Student: Which surface of the target does this binder cover?

Tutor: It covers a helix and the neighbouring strands and loop of a phage head-tail adaptor from Peptoniphilus. All the structures and binding effects we discuss are inferred by computation, not measured.

Student: The target sequence is: MQKTTVVEAYRKAIESLYTGKCSVTVRETAKDQVTKVSGLKEVTKFEDIPCRLSFSSGKNTDEEFTTSSESTFTLFVAPEIDIPLNSKIKVTQNNYEFNIQNTKLKSYASHNEYLCVEFTRWA

The starting design, a 68-residue minibinder, is: PDFLKALRKASEEEMIPVNISFLEDLYRQGYMDEDSYNLLVKDVREMADSGRYEILRERFLRFIKEYQ

Structure prediction before any mutation:
């Protein structure tokens, strides 16, 4: 007899594969209260999100920011994690740190997949 | 049936049949209702259609161990 529902067991099995952690930062307009001058500031939207970062090369996408020398990444997170387009994402996985930026989302019932490229600078 | 053994040896084209057979077995035994069964079958098919075979294998190996 199972102690948890089948759906809960399935979700736990999926999440047991998430050995990475990520934090998500966006850039927003903020106004300095003293000078009244607007500027751009980085704002953290998510912290300590369990994730899995997968490395892929040579996969087809219609939109290509990568050249033959650069890798694309797929970021797997829980289905409730809605990352704004073009966020800066810091991933720590297997004692390595990656700075990436999400470009496309594919949602599944069990998770979200974000197609990512290396983050070098804000656009 | 030995689902773990079958899944460890499964080829890409066998991913759907093997994983769905396990889900059917749980459903027939009364471990889940029809809505839960349809949800998990949909997930398996979507993952396989997207070419995510190794993720399916890893995921189901852990899932089956929890139940067997």

How do they meet?

Tutor: Mainly through binder helices 3 and 4. They face the target helix from V6 to L17, strand residues including F76 and Y108, and the loop from A109 to H111. Each variant is compared with the parent, meaning the best design so far.

Student: Is the E58->R variant predicted to bind worse than the parent?

Tutor: Yes, worse, so E58 stays. This helix 4 glutamate rests against target L17 and forms a salt bridge with target R52. Arginine gives no reliable bound structure, plausibly because it brings like charges together.

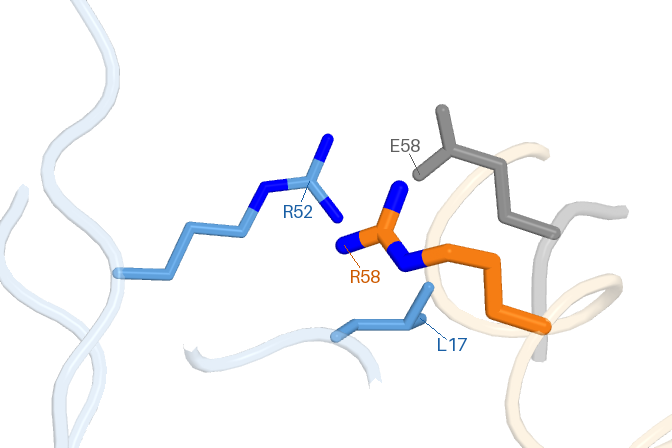
E58->R laid onto the parent's pose, with the old side chain gray, the new one orange, and target L17 and R52 blue. Dashes in these pictures mark polar contacts in a single prediction; a bond that most other predictions lack is treated as absent in the text.

Student: Does an uncharged replacement, E58->Y, compromise predicted recognition?

Tutor: Yes, modelled recognition suffers, and again the binder cannot be placed with confidence. Both replacements remove the negative charge facing target R52, so that loss may explain more than repulsion does.

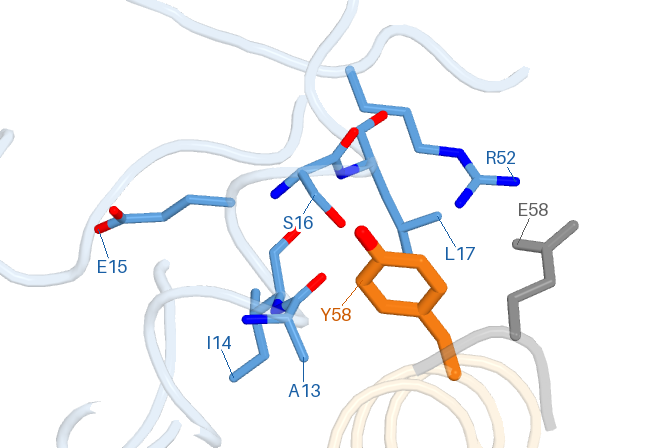
E58->Y laid onto the parent's pose, near target A13 through L17 and R52.

Student: Could E46->Q cost the binder some of its modelled grip?

Tutor: No, the predicted grip tightens greatly, and this becomes the parent. Both side chains lie against target Y108 from helix 3. Nearby, binder D43 gains contact with target A109 and loses a hydrogen bond to S110. A neutral amide may be easier to bury beside an aromatic ring than a carboxylate, though the contacts hardly explain so large a gain.

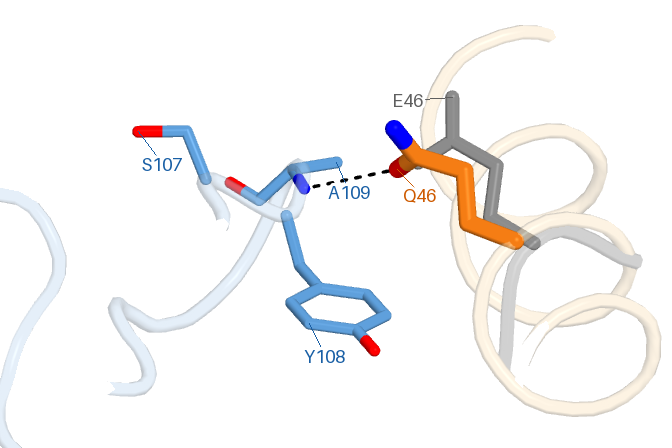
E46->Q beside target S107, Y108 and A109.

Student: Does E66->V reduce computed binding?

Tutor: No, computed binding increases, and V66 is carried forward. Neither residue at this helix 4 position touches the target consistently, so the contacts leave the gain unexplained.

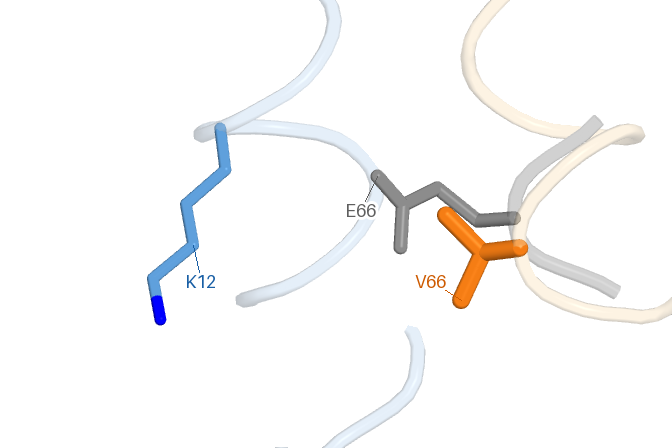
E66->V shown with target K12.

Student: Is the target expected to be bound less tightly after Y67->F?

Tutor: Yes, less tightly in the prediction, so Y67 stays. In the parent, this helix 4 ring touches target A9. Phenylalanine touches V6 as well, and binder L39 reaches target V7. The missing hydroxyl may matter, but these contacts do not show why.

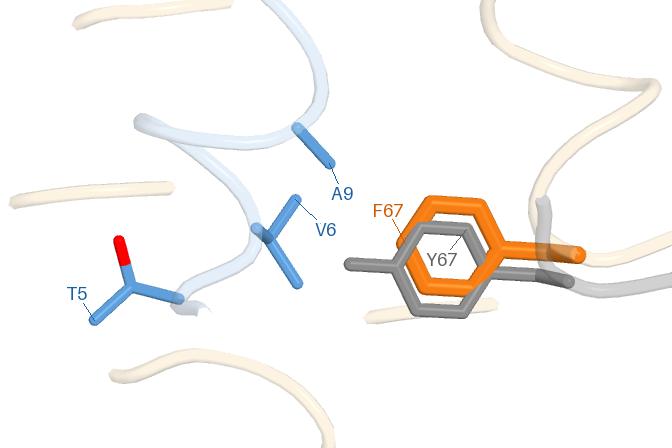
Y67->F beside target T5, V6 and A9.

Student: Is the F60->V variant a worse binder in the predictions?

Tutor: Yes, far worse. Binder F60, on helix 4, presses against target Y10, while the valine variant has no dependable placement. A short, branched side chain probably cannot fill the ring's space, and valine also suits helices less well.

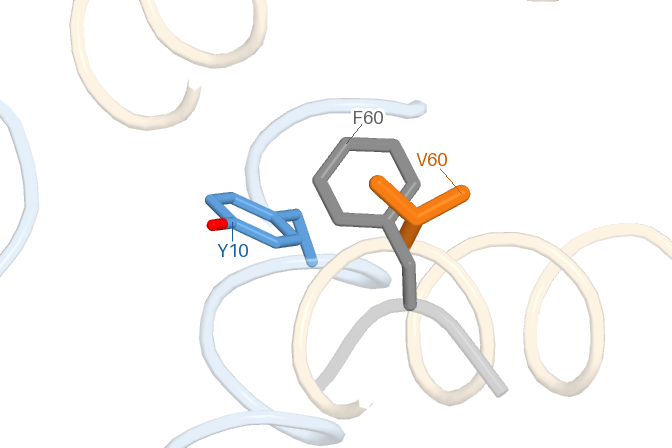
F60->V laid onto the parent's pose, beside target Y10.

Student: Does L39->N compromise modelled recognition?

Tutor: Yes, predicted recognition suffers badly. Binder L39, on helix 3, sits against target A109, and with asparagine the bound arrangement is uncertain. A polar amide is probably a poor partner for alanine's methyl group.

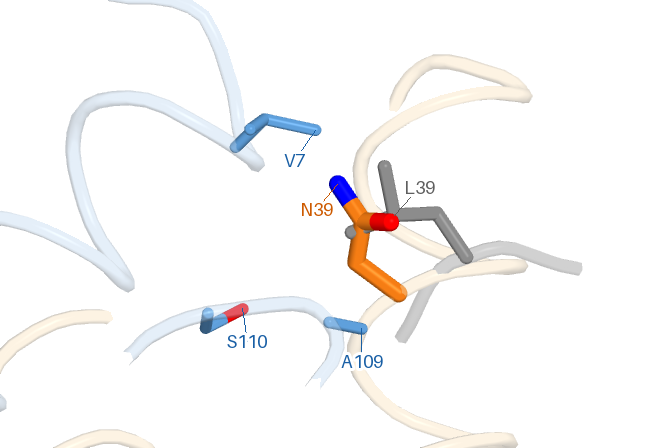
L39->N laid onto the parent's pose, near target V7, A109 and S110.

Student: Could M32->F loosen the predicted grip?

Tutor: Yes, it is expected to loosen sharply. M32 reaches from a binder loop to target V6, and phenylalanine yields no convincing complex. Both are hydrophobic, so shape is the likely issue: methionine can bend where a rigid ring cannot.

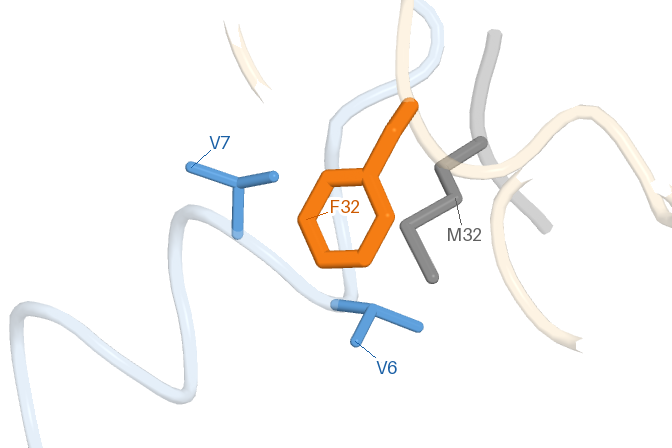
M32->F beside target V6 and V7.

Student: Does editing the binder's own R52, as R52->N, reduce predicted binding?

Tutor: No, computed binding holds about level, and the parent keeps arginine. This loop residue's salt bridge to target E113 becomes a hydrogen bond, with added contact to F76. Binder Y31 gains target V6, and binder D43 gains Y108 and the A109 backbone, while binder R59 lets go of target H111. These changes may roughly cancel.

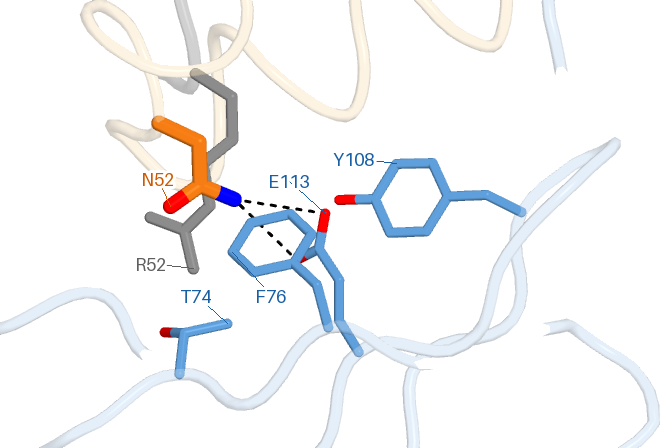
Binder R52->N among target T74, F76, Y108 and E113.

Student: Will the modelled complex be less tight after M47->F?

Tutor: Yes, it is predicted to be far less tight. M47, on binder helix 3, nestles against target Y108 and H111. The variant has no trustworthy pose, perhaps because another ring crowds a space that suits a flexible chain.

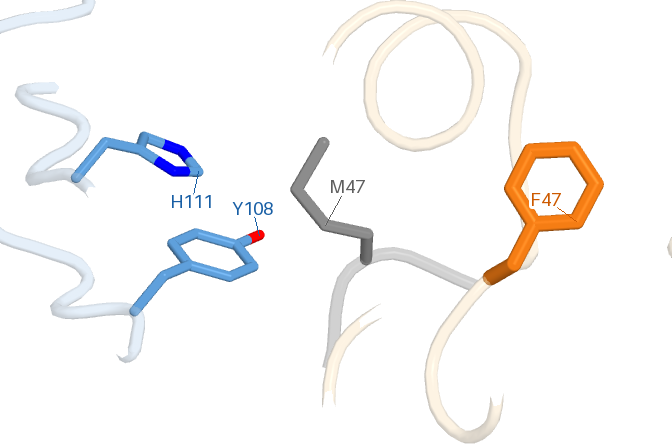
M47->F laid onto the parent's pose, beside target Y108 and H111.

Student: Is the D43->Y variant expected to bind worse than the parent?

Tutor: Yes, much worse. From helix 3, D43 touches target Y10 and A109 and hydrogen-bonds to Y10 and the S110 backbone. Tyrosine leaves the binder's position unresolved. It is probably too bulky to replace a small carboxylate linking the target's helix and loop.

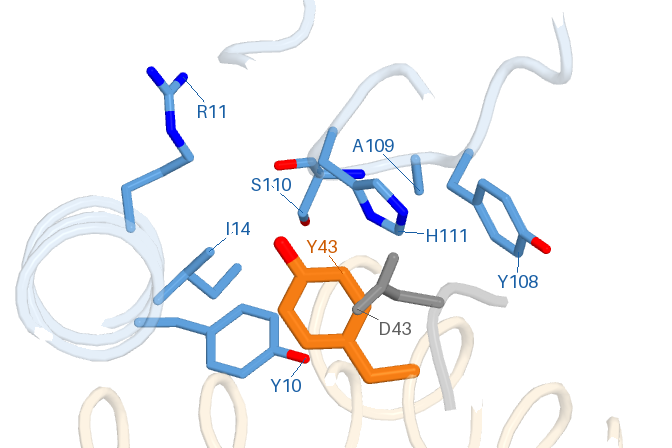
D43->Y laid onto the parent's pose, among target Y10, I14 and Y108 through H111.

Student: Does S50->E compromise computed recognition?

Tutor: Yes, predicted recognition weakens. Serine, on helix 3, hydrogen-bonds to target K106 and Y108. Glutamate forms a salt bridge with K106 and still touches Y108, but loses the hydrogen bond to it, while binder L39 shifts from target A109 to V7. The charge pair apparently does not repay the loss of a compact hydroxyl.

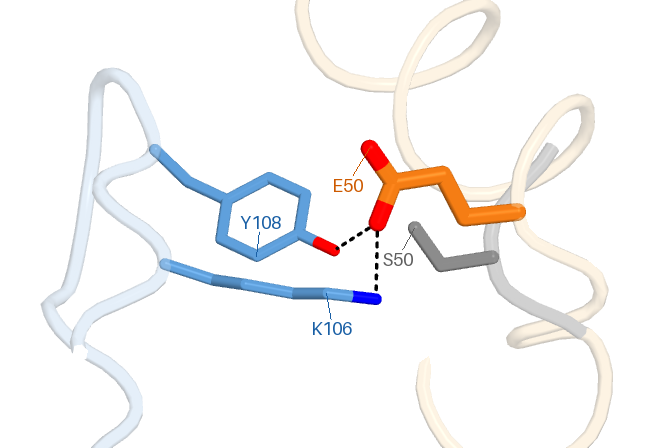
S50->E beside target K106 and Y108.

Student: Could R59->A cost some of the predicted grip?

Tutor: No, the modelled grip tightens, and A59 joins the parent. Arginine, on helix 4, touches target Y10, I14 and H111 and hydrogen-bonds to H111, whereas alanine keeps only I14. Binder D43 gains hydrogen bonds to target S110 and the A109 backbone, and binder L40 reaches target V7. Binder E58 loses its bridge to target R52, and binder R62 leaves target A13. Removing a long, charged chain may let helix 3 settle better.

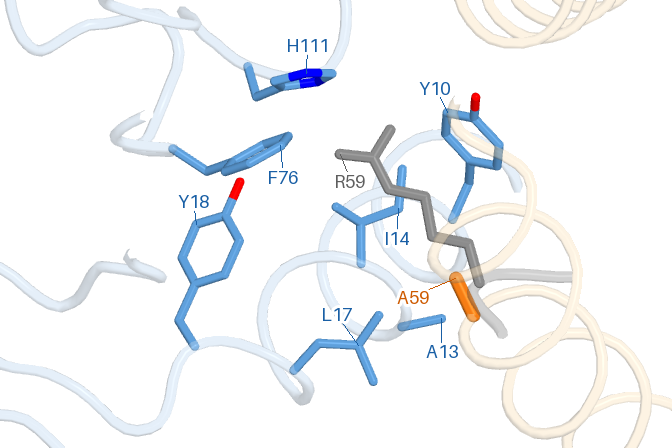
R59->A among target Y10, I14, L17, F76 and H111.

Student: Does F63->S reduce modelled binding?

Tutor: Yes, predicted binding falls steeply. F63, on helix 4, covers target V6, A9 and Y10. With serine no clear binding mode emerges, probably because a small polar group leaves that hydrophobic patch uncovered.

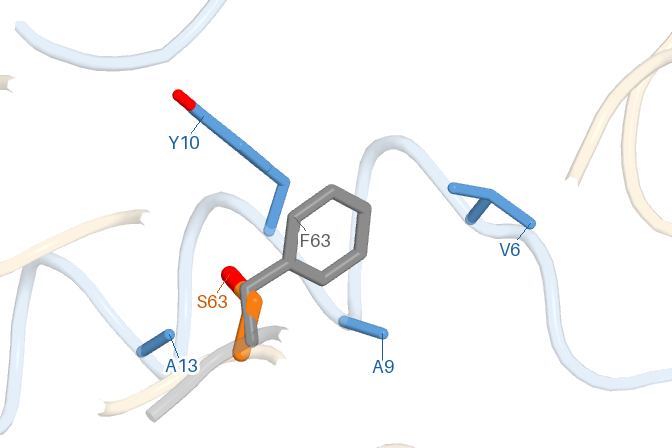
F63->S facing target V6, A9, Y10 and A13.

Student: Should we expect the target to be held less tightly after E54->D?

Tutor: No, about equally tightly by prediction, and E54 stays. Either acid on helix 4 forms a salt bridge with target R52, although binder R62 loses touch with target L17 in the variant. Side-chain length seems to matter little while the charge remains.

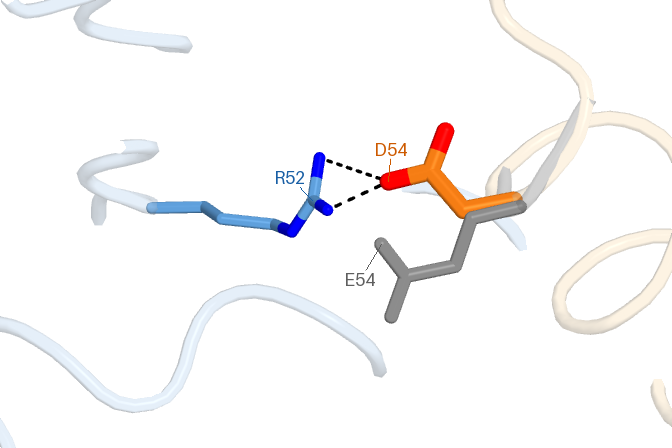
E54->D beside target R52.

Student: Is the F63->M variant worse in predicted binding?

Tutor: No, they are comparable, and the parent keeps F63. Methionine holds target V6 and Y10 but not A9, while binder L39 and L40 pick up target V7 and V6, respectively. Set beside serine, this suggests the position needs hydrophobic bulk more than a ring.

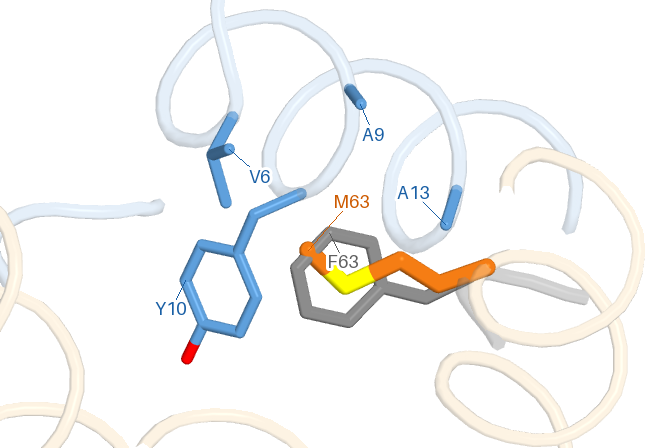
F63->M facing target V6, A9, Y10 and A13.

Student: Which design ranks best overall?

Tutor: The one carrying E46->Q, E66->V and R59->A. It is predicted to bind far better than the start, with a confidently modelled interface. Its sequence is: PDFLKALRKASEEEMIPVNISFLEDLYRQGYMDEDSYNLLVKDVRQMADSGRYEILREAFLRFIKVYQ

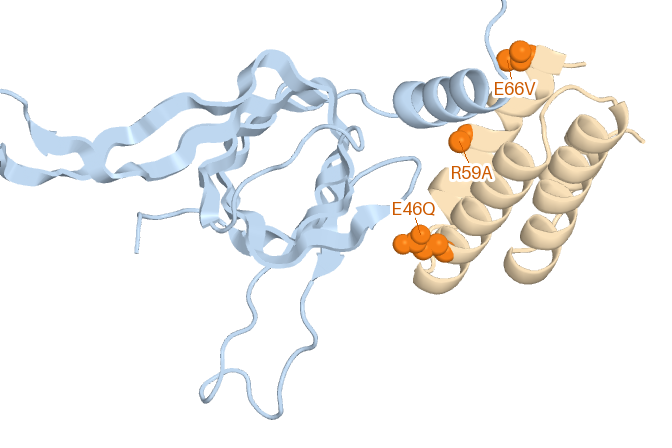
The final complex, with the target pale blue, the binder pale orange, and side chains that differ from the start as orange spheres.

Student: So what does this target want from a binder?

Tutor: The predictions favor well-fitted hydrophobic cover. On the target helix, that means binder F60 against Y10, phenylalanine or methionine at 63 over V6 and Y10, and flexible M32 beside V6. Binder L39 covers target A109, and binder M47 fits against Y108 and H111.

Among polar binder residues, they favor compact D43 bonding to target Y10 and the loop, S50 bonding to K106 and Y108, and neutral Q46 beside Y108. Acids suit 54 and 58, near target R52, while binder position 52 accepts arginine or asparagine opposite E113. Alanine is preferred to arginine at 59 and, for unclear reasons, valine to glutamate at 66 and tyrosine to phenylalanine at 67.

They disfavor rings at 32, 43 and 47, small replacements at 60 and 63, a polar amide at 39, glutamate at 50, and removing the acid at 58.